The binder covers a mostly helical surface on a transcriptional regulator from Bacilli, where hydrophobic and small polar side chains lie beside a stretch rich in acidic residues. It is a 64-residue minibinder that starts out meeting this surface mainly with its first and third helices.

Target sequence: MKQKQYAKIIREKRKALGWTQKELAEKIFSTQQAVARWENSVTEPNLESLTALSKALGVPVSHFLDEEMVEAEEDFLTLYRSLSPHDRERTIDYMKLLKKQESERNNFFTY

Starting binder sequence: MSEEERERNRELAKIELDAIQILANNPSVPKERKIRYLRGVIRETEIPMVREFAEILLGEVRSQ

This is the structural model for those sequences.
């Protein structure tokens, strides 16, 4: 099983500080179970949790992030509003097409 | 958008995250300056993760 960047960093830094998972959890107002799940790559910490981990462990938030965790895309509404009226309509039409295709797939699997 | 462009955008986002955190955690920067800076980031950034992080840090700074 491939270890996620956040899981590696949490475990390594926690151990370097001499803390148990429970002790780390207490410092970040979380649970031992949450810390264990993060360290085993079972769940992904949200940005609020990463911020608390960053403070407790002395590691920049960016160091916990794998490429797929980095949200660098513009806000959908901001991008949509920047489009011409014509392109807005095309965007809506494409979303409707995708939704229809999704519905057809779901119906197929109910048989 | 090319994969190279997507990778560049992710790298730029990480640089912004680092810059915001460095300023917010700098004990030599007055609390009011941190607040003004973070509010500016929230207003101006087009990157959702950067906005969310700046909002989190702003809350922490204001609670000190």
């Amino acid at each position: 099983m491939k270890q996620k960047q956040y899981a590696k960093i949490i475990r390594e830094k926690r151990k370097a500080l001499g803390w148990t998972q429970k002790e780390l959890a207490e410092k970040i107002f979380s649970t031992q179970q949450a810390v264990a799940r993060w360290e085993n790559s079972v769940t992904e910490p949200n940005l609020e949790s990463l911020t608390a981990l960053s403070k407790a462990l002395g590691v920049p938030v960016s160091h916990f992030l794998d490429e797929e965790m980095v949200e660098a895309e513009e806000d959908f509404l901001t991008l949509y509003r920047s489009l011409s009226p014509h392109d807005r309509e095309r965007t809506i039409d494409y979303m409707k097409l995708l939704k229809k295709q999704e519905s057809e797939r779901n119906n197929f699997f109910t048989y | 958008m090319s994969e190279e462009e997507r990778e560049r955008n992710r790298e730029l986002a990480k640089i912004e995250l680092d810059a915001i955190q460095i300023l917010a955690n700098n004990p030599s920067v007055p609390k009011e300056r941190k607040i003004r800076y973070l509010r500016g980031v929230i207003r101006e950034t087009e990157i959702p993760m950067v906005r969310e992080f700046a909002e989190i840090l702003l809350g922490e700074v204001r609670s000190q």

Every structure and binding outcome here is a computed prediction, with no measured affinity behind it. Each variant is built on and compared with the template, the best design so far. All edits are to the binder.

## Variant 1: Asp18 and Gln21

The edits are aspartate 18 to glycine and glutamine 21 to glutamate, in helix 1. Asp18 hydrogen-bonds to target Ser62, while Gln21 bonds to target Ser54 and the Val61 backbone and rests against Pro60.

The pair leaves a far weaker predicted binder, and the template stays. No reliable pose emerges. Glycine has no side chain to bond with, and glutamate cannot donate a hydrogen bond as glutamine does, so either could be responsible.

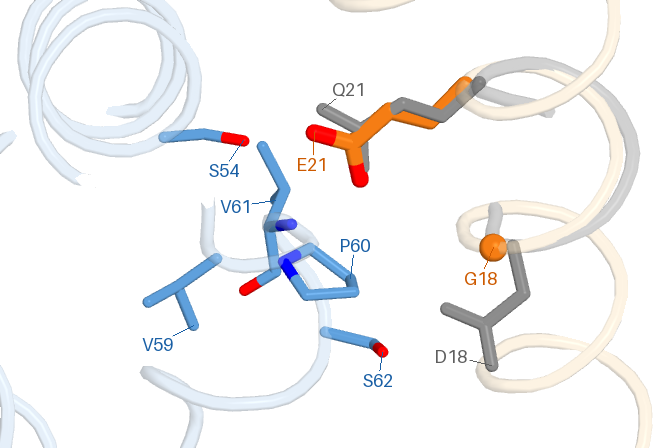
Glycine 18 and glutamate 21, laid onto the template's pose, near target Ser54, Val61 and Ser62, with old side chains gray, new ones orange and target residues blue. Only one of the repeated predictions is pictured each time, with dashes for its possible hydrogen bonds; only those that persist from model to model count as bonds in the text.

## Variant 2: Met49 and Glu52

In helix 3, the edits are methionine 49 to isoleucine and glutamate 52 to arginine. Met49 lies against target Val70 and Glu71, and Glu52 against target Leu47.

Here the edits raise predicted binding, and both enter the template. Ile49 meets target Leu65, while Arg52 keeps the Leu47 contact and forms a salt bridge with target Glu73. Binder Arg6 also pairs with target Asp75. Replacing an acid near an acidic surface plausibly helps, though the new hydrophobic fit may matter as much.

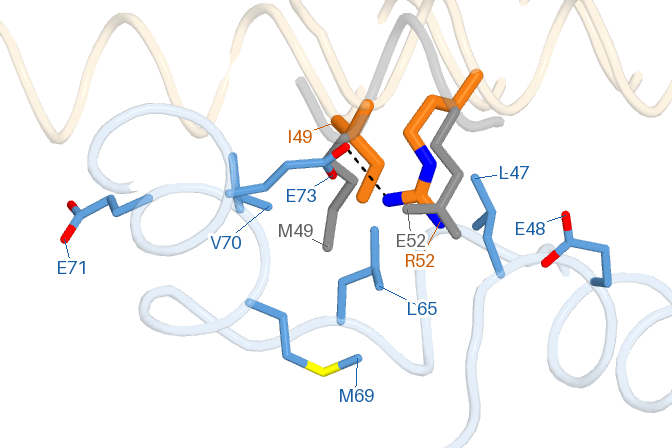
Isoleucine 49 and arginine 52 with target Leu47, Leu65, Val70 and Glu73.

## Variant 3: Lys14 and Arg52

The edits are lysine 14 to isoleucine and arginine 52 to glutamine. Lys14, in helix 1, touches target Ser62, and Arg52 engages target Leu47 and Glu73.

Bearing these substitutions, the binder is expected to bind less strongly, and neither is kept. Ile14 still touches Ser62 and Gln52 hydrogen-bonds to Glu73, but binder Arg6 and Arg10 lose their salt bridges to target Asp75 and Glu71. Helix 1 may sit less well as a result.

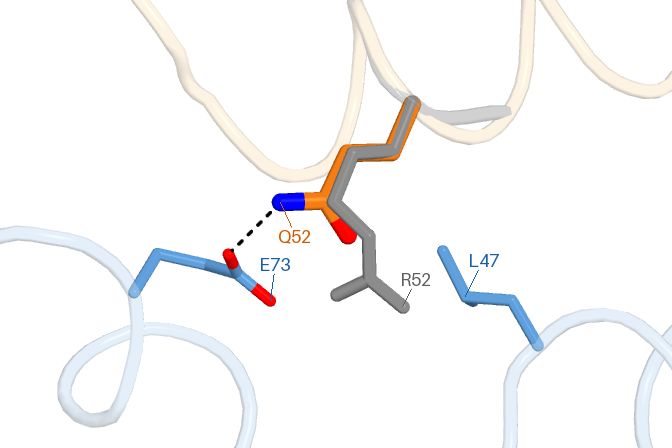
Arginine 52 to glutamine beside target Leu47 and Glu73, with the old binder laid onto the new pose.

## Variant 4: Leu17 and Ile49

This variant changes leucine 17 to tyrosine and isoleucine 49 to leucine. Leu17, in helix 1, rests on target Ser62, and Ile49 on target Leu65.

The predicted call is sharply reduced binding, so the template stands. The model finds no convincing placement. Tyrosine may be too bulky beside Ser62, or leucine's different branching may fit poorly against Leu65.

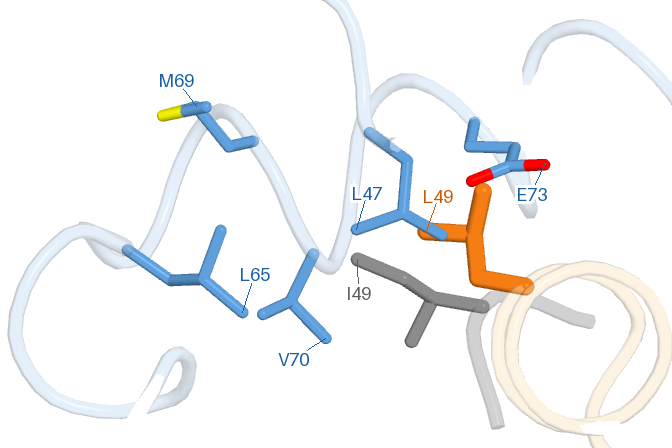
Isoleucine 49 to leucine, laid onto the template's pose, near target Leu47, Leu65 and Val70.

## Variant 5: Lys14 and Glu60

The edits are lysine 14 to arginine and glutamate 60 to arginine. Lys14 contacts target Ser62, and Glu60, in helix 3, forms a salt bridge with target Lys55.

These leave the binder much weaker in prediction and are dropped. With no dependable pose, the cause is uncertain. Arg60 would put a positive charge opposite Lys55, and Arg14 keeps its charge but presents a broader tip.

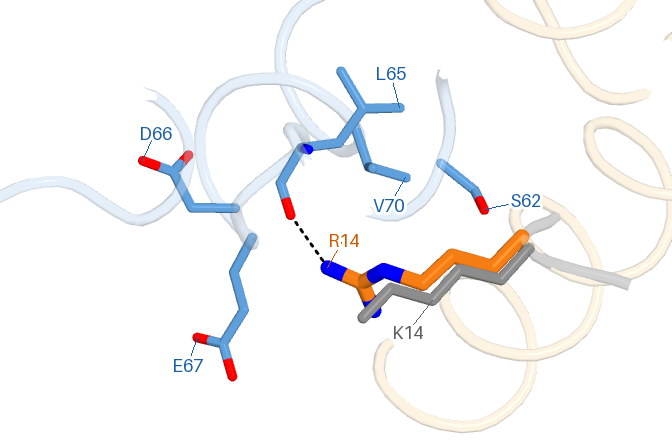
Lysine 14 to arginine near target Ser62, Leu65 and Glu67.

## Variant 6: Leu17 and Glu60

This pair is leucine 17 to alanine and glutamate 60 to methionine, at the contacts with target Ser62 and Lys55 respectively.

Here modelled binding falls steeply, and the template is retained. Again the binder has no well-defined position. Alanine offers less packing surface and methionine cannot form a salt bridge, and either loss could explain the result.

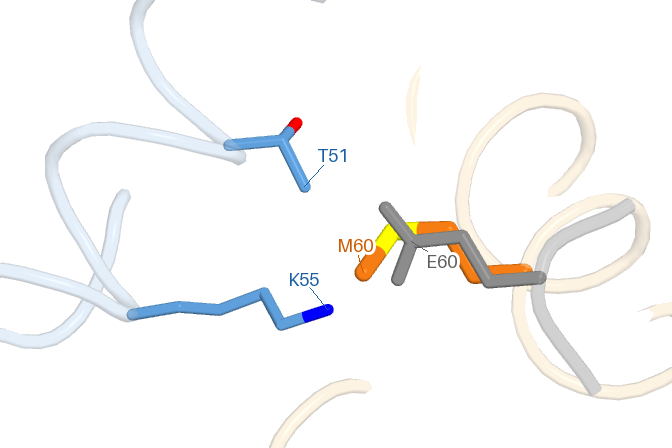
Glutamate 60 to methionine, laid onto the template's pose, near target Thr51 and Lys55.

## Variant 7: Pro48 and Arg52

The edits are proline 48 to alanine and arginine 52 to glutamine. Pro48, at the start of helix 3, sits against target Glu74 and Leu77, and Arg52 pairs with target Glu73.

With both substitutions, the binder is predicted to bind with about unchanged strength, and the template stays. The Ala48 backbone hydrogen-bonds to Glu74, and Gln52 to Glu73. The salt bridge thus seems replaceable, which casts suspicion on Ile14 in variant 3, unless alanine's new bond compensates here.

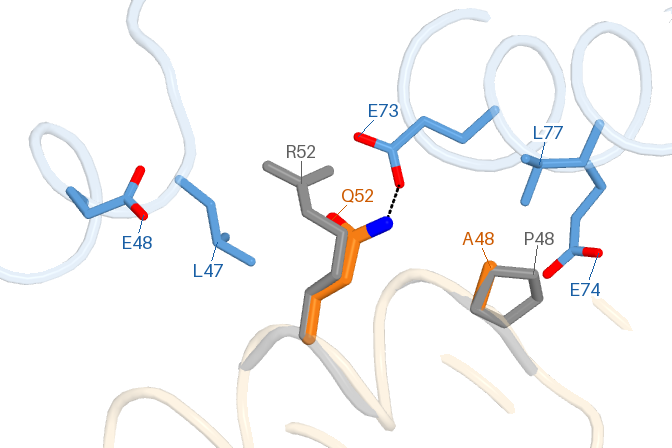
Alanine 48 and glutamine 52 with target Leu47, Glu73, Glu74 and Leu77.

## Variant 8: Asn25 and Phe53

The edits are asparagine 25 to glutamate and phenylalanine 53 to tyrosine. Asn25, in helix 1, has no lasting target contact, while Phe53, in helix 3, nestles against target Leu47, Thr51 and Val61.

The prediction is enhanced binding, and both are carried forward. Tyr53 keeps the same partners, and Glu25 only grazes target Lys55. A mild charge attraction may contribute, but the contacts do not clearly explain the gain.

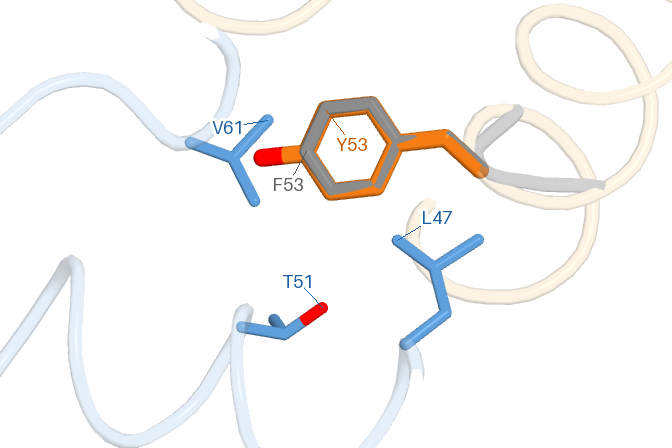
Phenylalanine 53 to tyrosine among target Leu47, Thr51 and Val61, with the old binder laid onto the new pose.

## Variant 9: Glu46 and Ile56

This variant changes glutamate 46 to glutamine and isoleucine 56 to histidine. Glu46 sits in a loop without a steady partner, and Ile56, in helix 3, covers target Leu47, Glu48 and Thr51.

The changes leave a weaker predicted binder and are set aside. Gln46 remains unengaged. His56 touches Glu48 and hydrogen-bonds to Thr51 but loses Leu47, as does binder Tyr53, while binder Ile49 parts from target Leu65. A polar ring probably disturbs this hydrophobic cluster.

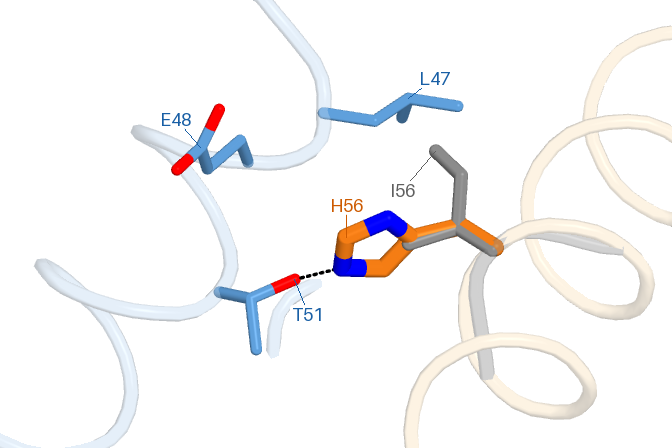
Isoleucine 56 to histidine near target Leu47, Glu48 and Thr51, with the old binder laid onto the new pose.

## Variant 10: Lys14 and Ile49

The edits are lysine 14 to glutamate and isoleucine 49 to phenylalanine, at the contacts with target Ser62 and Leu65 respectively.

Here predicted binding drops a long way, and neither edit is adopted. Glu14 still touches Ser62, and Phe49 spreads over target Leu47, Leu50, Leu65 and Val70. However, the pose shifts, binder Arg10 loses target Glu71, and binder Glu7 approaches the like-charged target Glu67. The ring may displace the binder, or the charge reversal may suit this acidic region poorly.

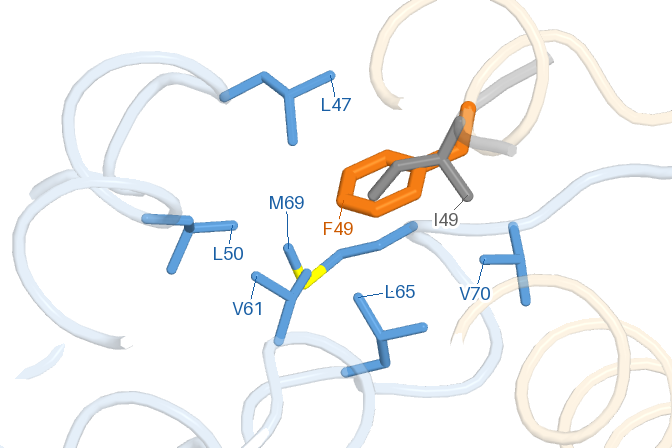
Isoleucine 49 to phenylalanine among target Leu47, Leu50, Leu65 and Val70, with the old binder laid onto the new pose.

## Variant 11: Ile47 and Glu55

The edits are isoleucine 47 to histidine, in the loop before helix 3, and glutamate 55 to arginine, within that helix. Neither old residue holds a steady target contact.

So substituted, the binder is expected to bind more strongly, and it becomes the template. His47 hydrogen-bonds to target Glu74, and binder Lys14 gains a bond to the backbone of target Leu65. Arg55 has no lasting partner. The new bonds may account for the gain, as may the more positive charge facing an acidic surface.

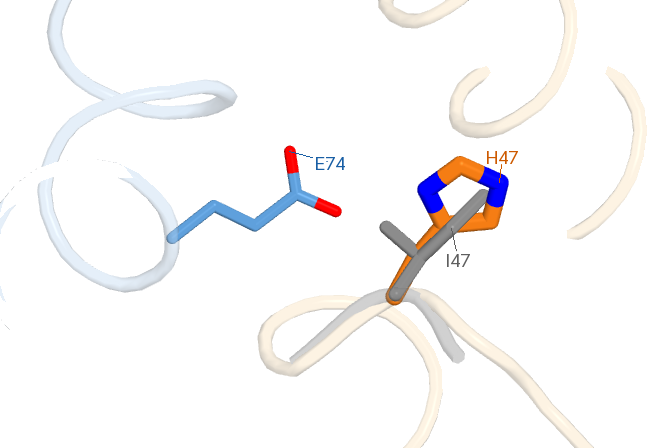
Isoleucine 47 to histidine beside target Glu74.

## Variant 12: Leu17 and Pro48

This pair is leucine 17 to tryptophan and proline 48 to tyrosine. Leu17 touches target Ser62, and Pro48 fits against target Glu73, Glu74 and Leu77.

The computed verdict is greatly reduced binding, and the template holds. No trustworthy pose results, perhaps because one or both large rings cannot be accommodated.

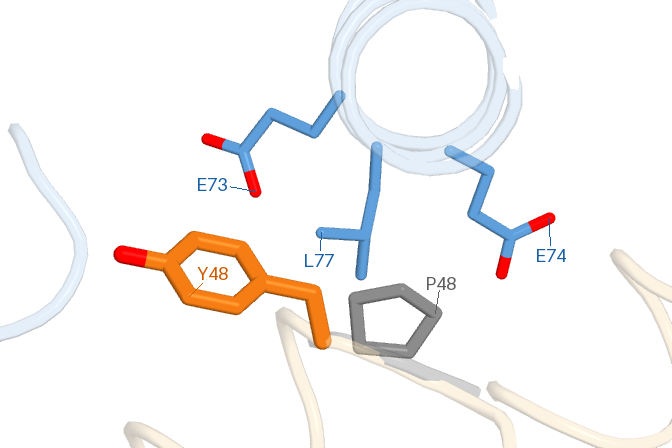
Proline 48 to tyrosine near target Glu73, Glu74 and Leu77.

## Variant 13: Lys14 and Tyr53

The edits are lysine 14 to methionine and tyrosine 53 to methionine. Lys14 touches target Ser62 and bonds to the Leu65 backbone, while Tyr53 covers target Leu47, Thr51 and Val61.

They leave the binder far weaker in the model and are discarded. Met14 touches both of lysine's partners but lacks the hydrogen bond, and Met53 loses Leu47. Binder Leu17 also leaves Ser62. Flexible, nonpolar methionine may be a poor replacement for the amine, the ring or both.

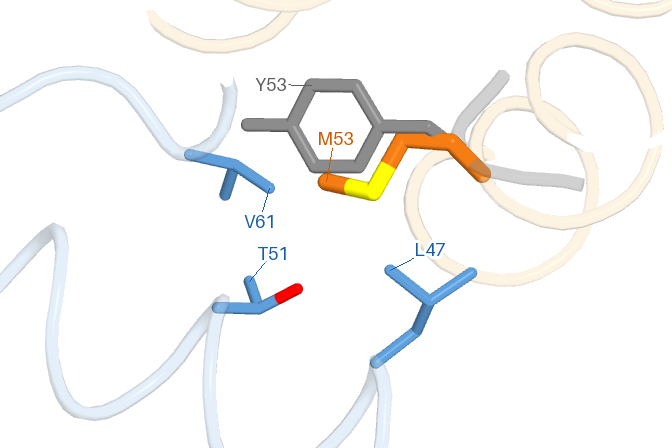
Tyrosine 53 to methionine among target Leu47, Thr51 and Val61.

## Variant 14: Arg6 and Gln21

In helix 1, the edits are arginine 6 to tyrosine and glutamine 21 to methionine. Arg6 forms salt bridges with target Glu71 and Asp75, and Gln21 bonds to target Ser54 and the Val61 backbone.

Here predicted binding is much lower, so the template is unchanged. The binder cannot be placed with confidence, plausibly because it gives up polar anchors at two distant points on the helix.

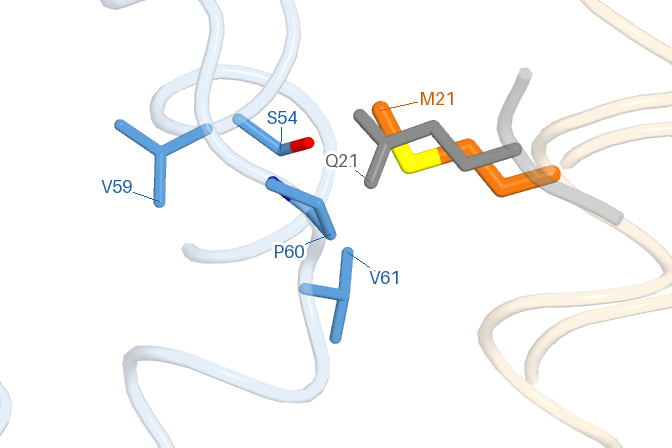
Glutamine 21 to methionine near target Ser54, Pro60 and Val61.

## Variant 15: Ile15 and Ser28

The edits are isoleucine 15 to lysine, in helix 1, and serine 28 to arginine, in a loop. Neither old residue consistently touches the target.

Carrying both, the binder is modelled to bind about as strongly as the template, which stays. Neither new side chain finds a partner, suggesting that added positive charge alone does little at these positions.

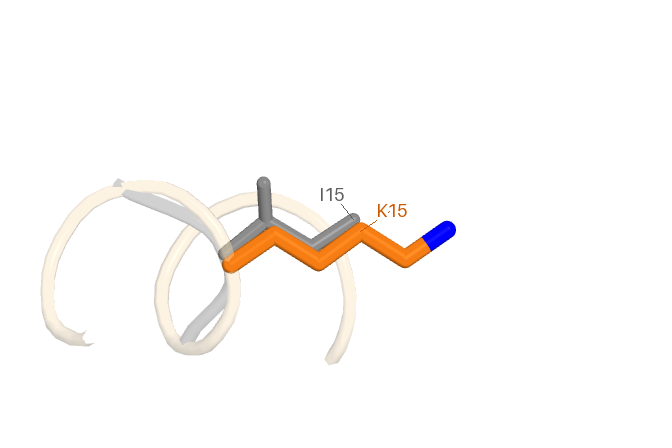
Isoleucine 15 to lysine, with no target residue close enough to draw.

## Variant 16: Arg6 and Pro48

This variant changes arginine 6 to proline and proline 48 to glutamine. Arg6 pairs with target Glu71 and Asp75, and Pro48 meets target Glu73, Glu74 and Leu77.

The predicted effect is a large loss of binding, and both edits are dropped. Pro6 merely brushes Glu71, and Gln48 keeps only Glu73 and Leu77. Binder His47 also loses its bond to Glu74. The missing salt bridges, a proline-distorted helix or crowding at position 48 could each contribute.

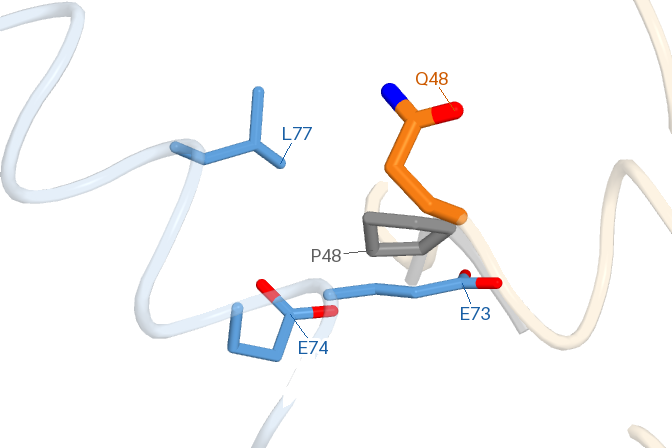
Proline 48 to glutamine near target Glu73, Glu74 and Leu77.

## Variant 17: Glu7 and Arg62

The edits are glutamate 7 to arginine, in helix 1, and arginine 62 to lysine, in helix 3. Neither old residue has a persistent target contact.

They leave an about equally good predicted binder, and the template remains. Both new side chains stay unengaged, which likely explains the lack of effect.

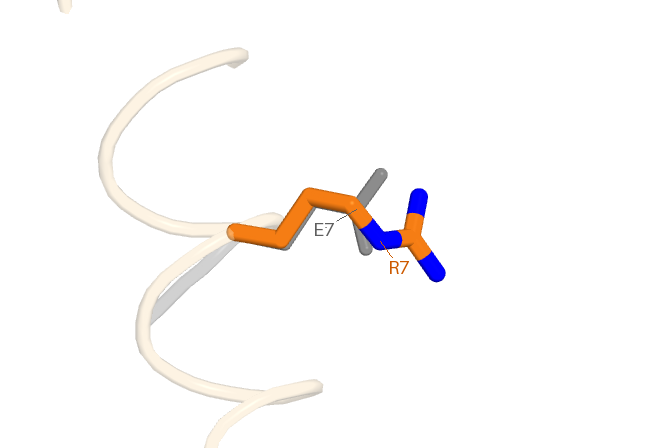
Glutamate 7 to arginine, with no target residue near enough to draw.

## The design and its target

The best design is variant 11, which carries Glu25, His47, Ile49, Arg52, Tyr53 and Arg55. It is predicted to bind far better than the starting binder, with a confidently modelled interface.

Final binder sequence: MSEEERERNRELAKIELDAIQILAENPSVPKERKIRYLRGVIRETEHPIVRRYARILLGEVRSQ

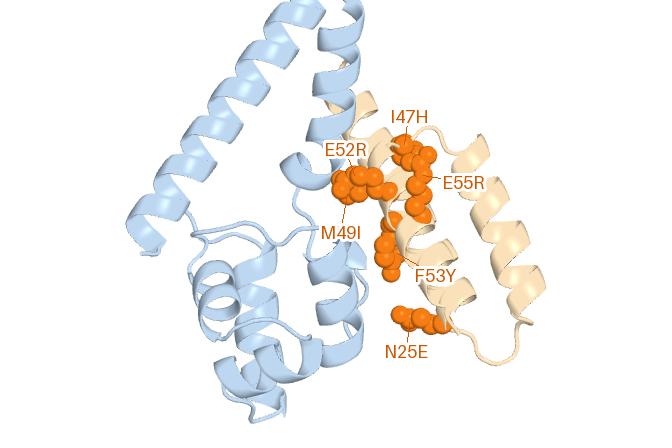
The whole final complex, target pale blue and binder pale orange, with side chains that differ from the start as orange spheres.

Because edits came in pairs, preferences at single positions remain inferences. The predictions favor a hydrophobic center on helix 3: isoleucine at 49 against target Leu65, an aromatic ring at 53 over target Leu47, Thr51 and Val61, and an aliphatic side chain at 56. Position 48 appears to suit a compact proline or alanine.

Around this center, they favor matched polar partners. Binder Arg6, Arg10, His47 and Arg52 meet the target's acidic stretch from Glu67 to Asp75, although glutamine may serve at 52. Binder Glu60 pairs with target Lys55. Binder Lys14, Leu17, Asp18 and Gln21 hold the surface formed by target Ser54, Val61, Ser62 and Leu65.

Every variant that alters binder position 6, 14, 17, 18, 21 or 60 is predicted to bind more weakly, so those residues are best kept. The predictions also argue against large side chains at 48, leucine or phenylalanine at 49, methionine at 53 and a polar ring at 56.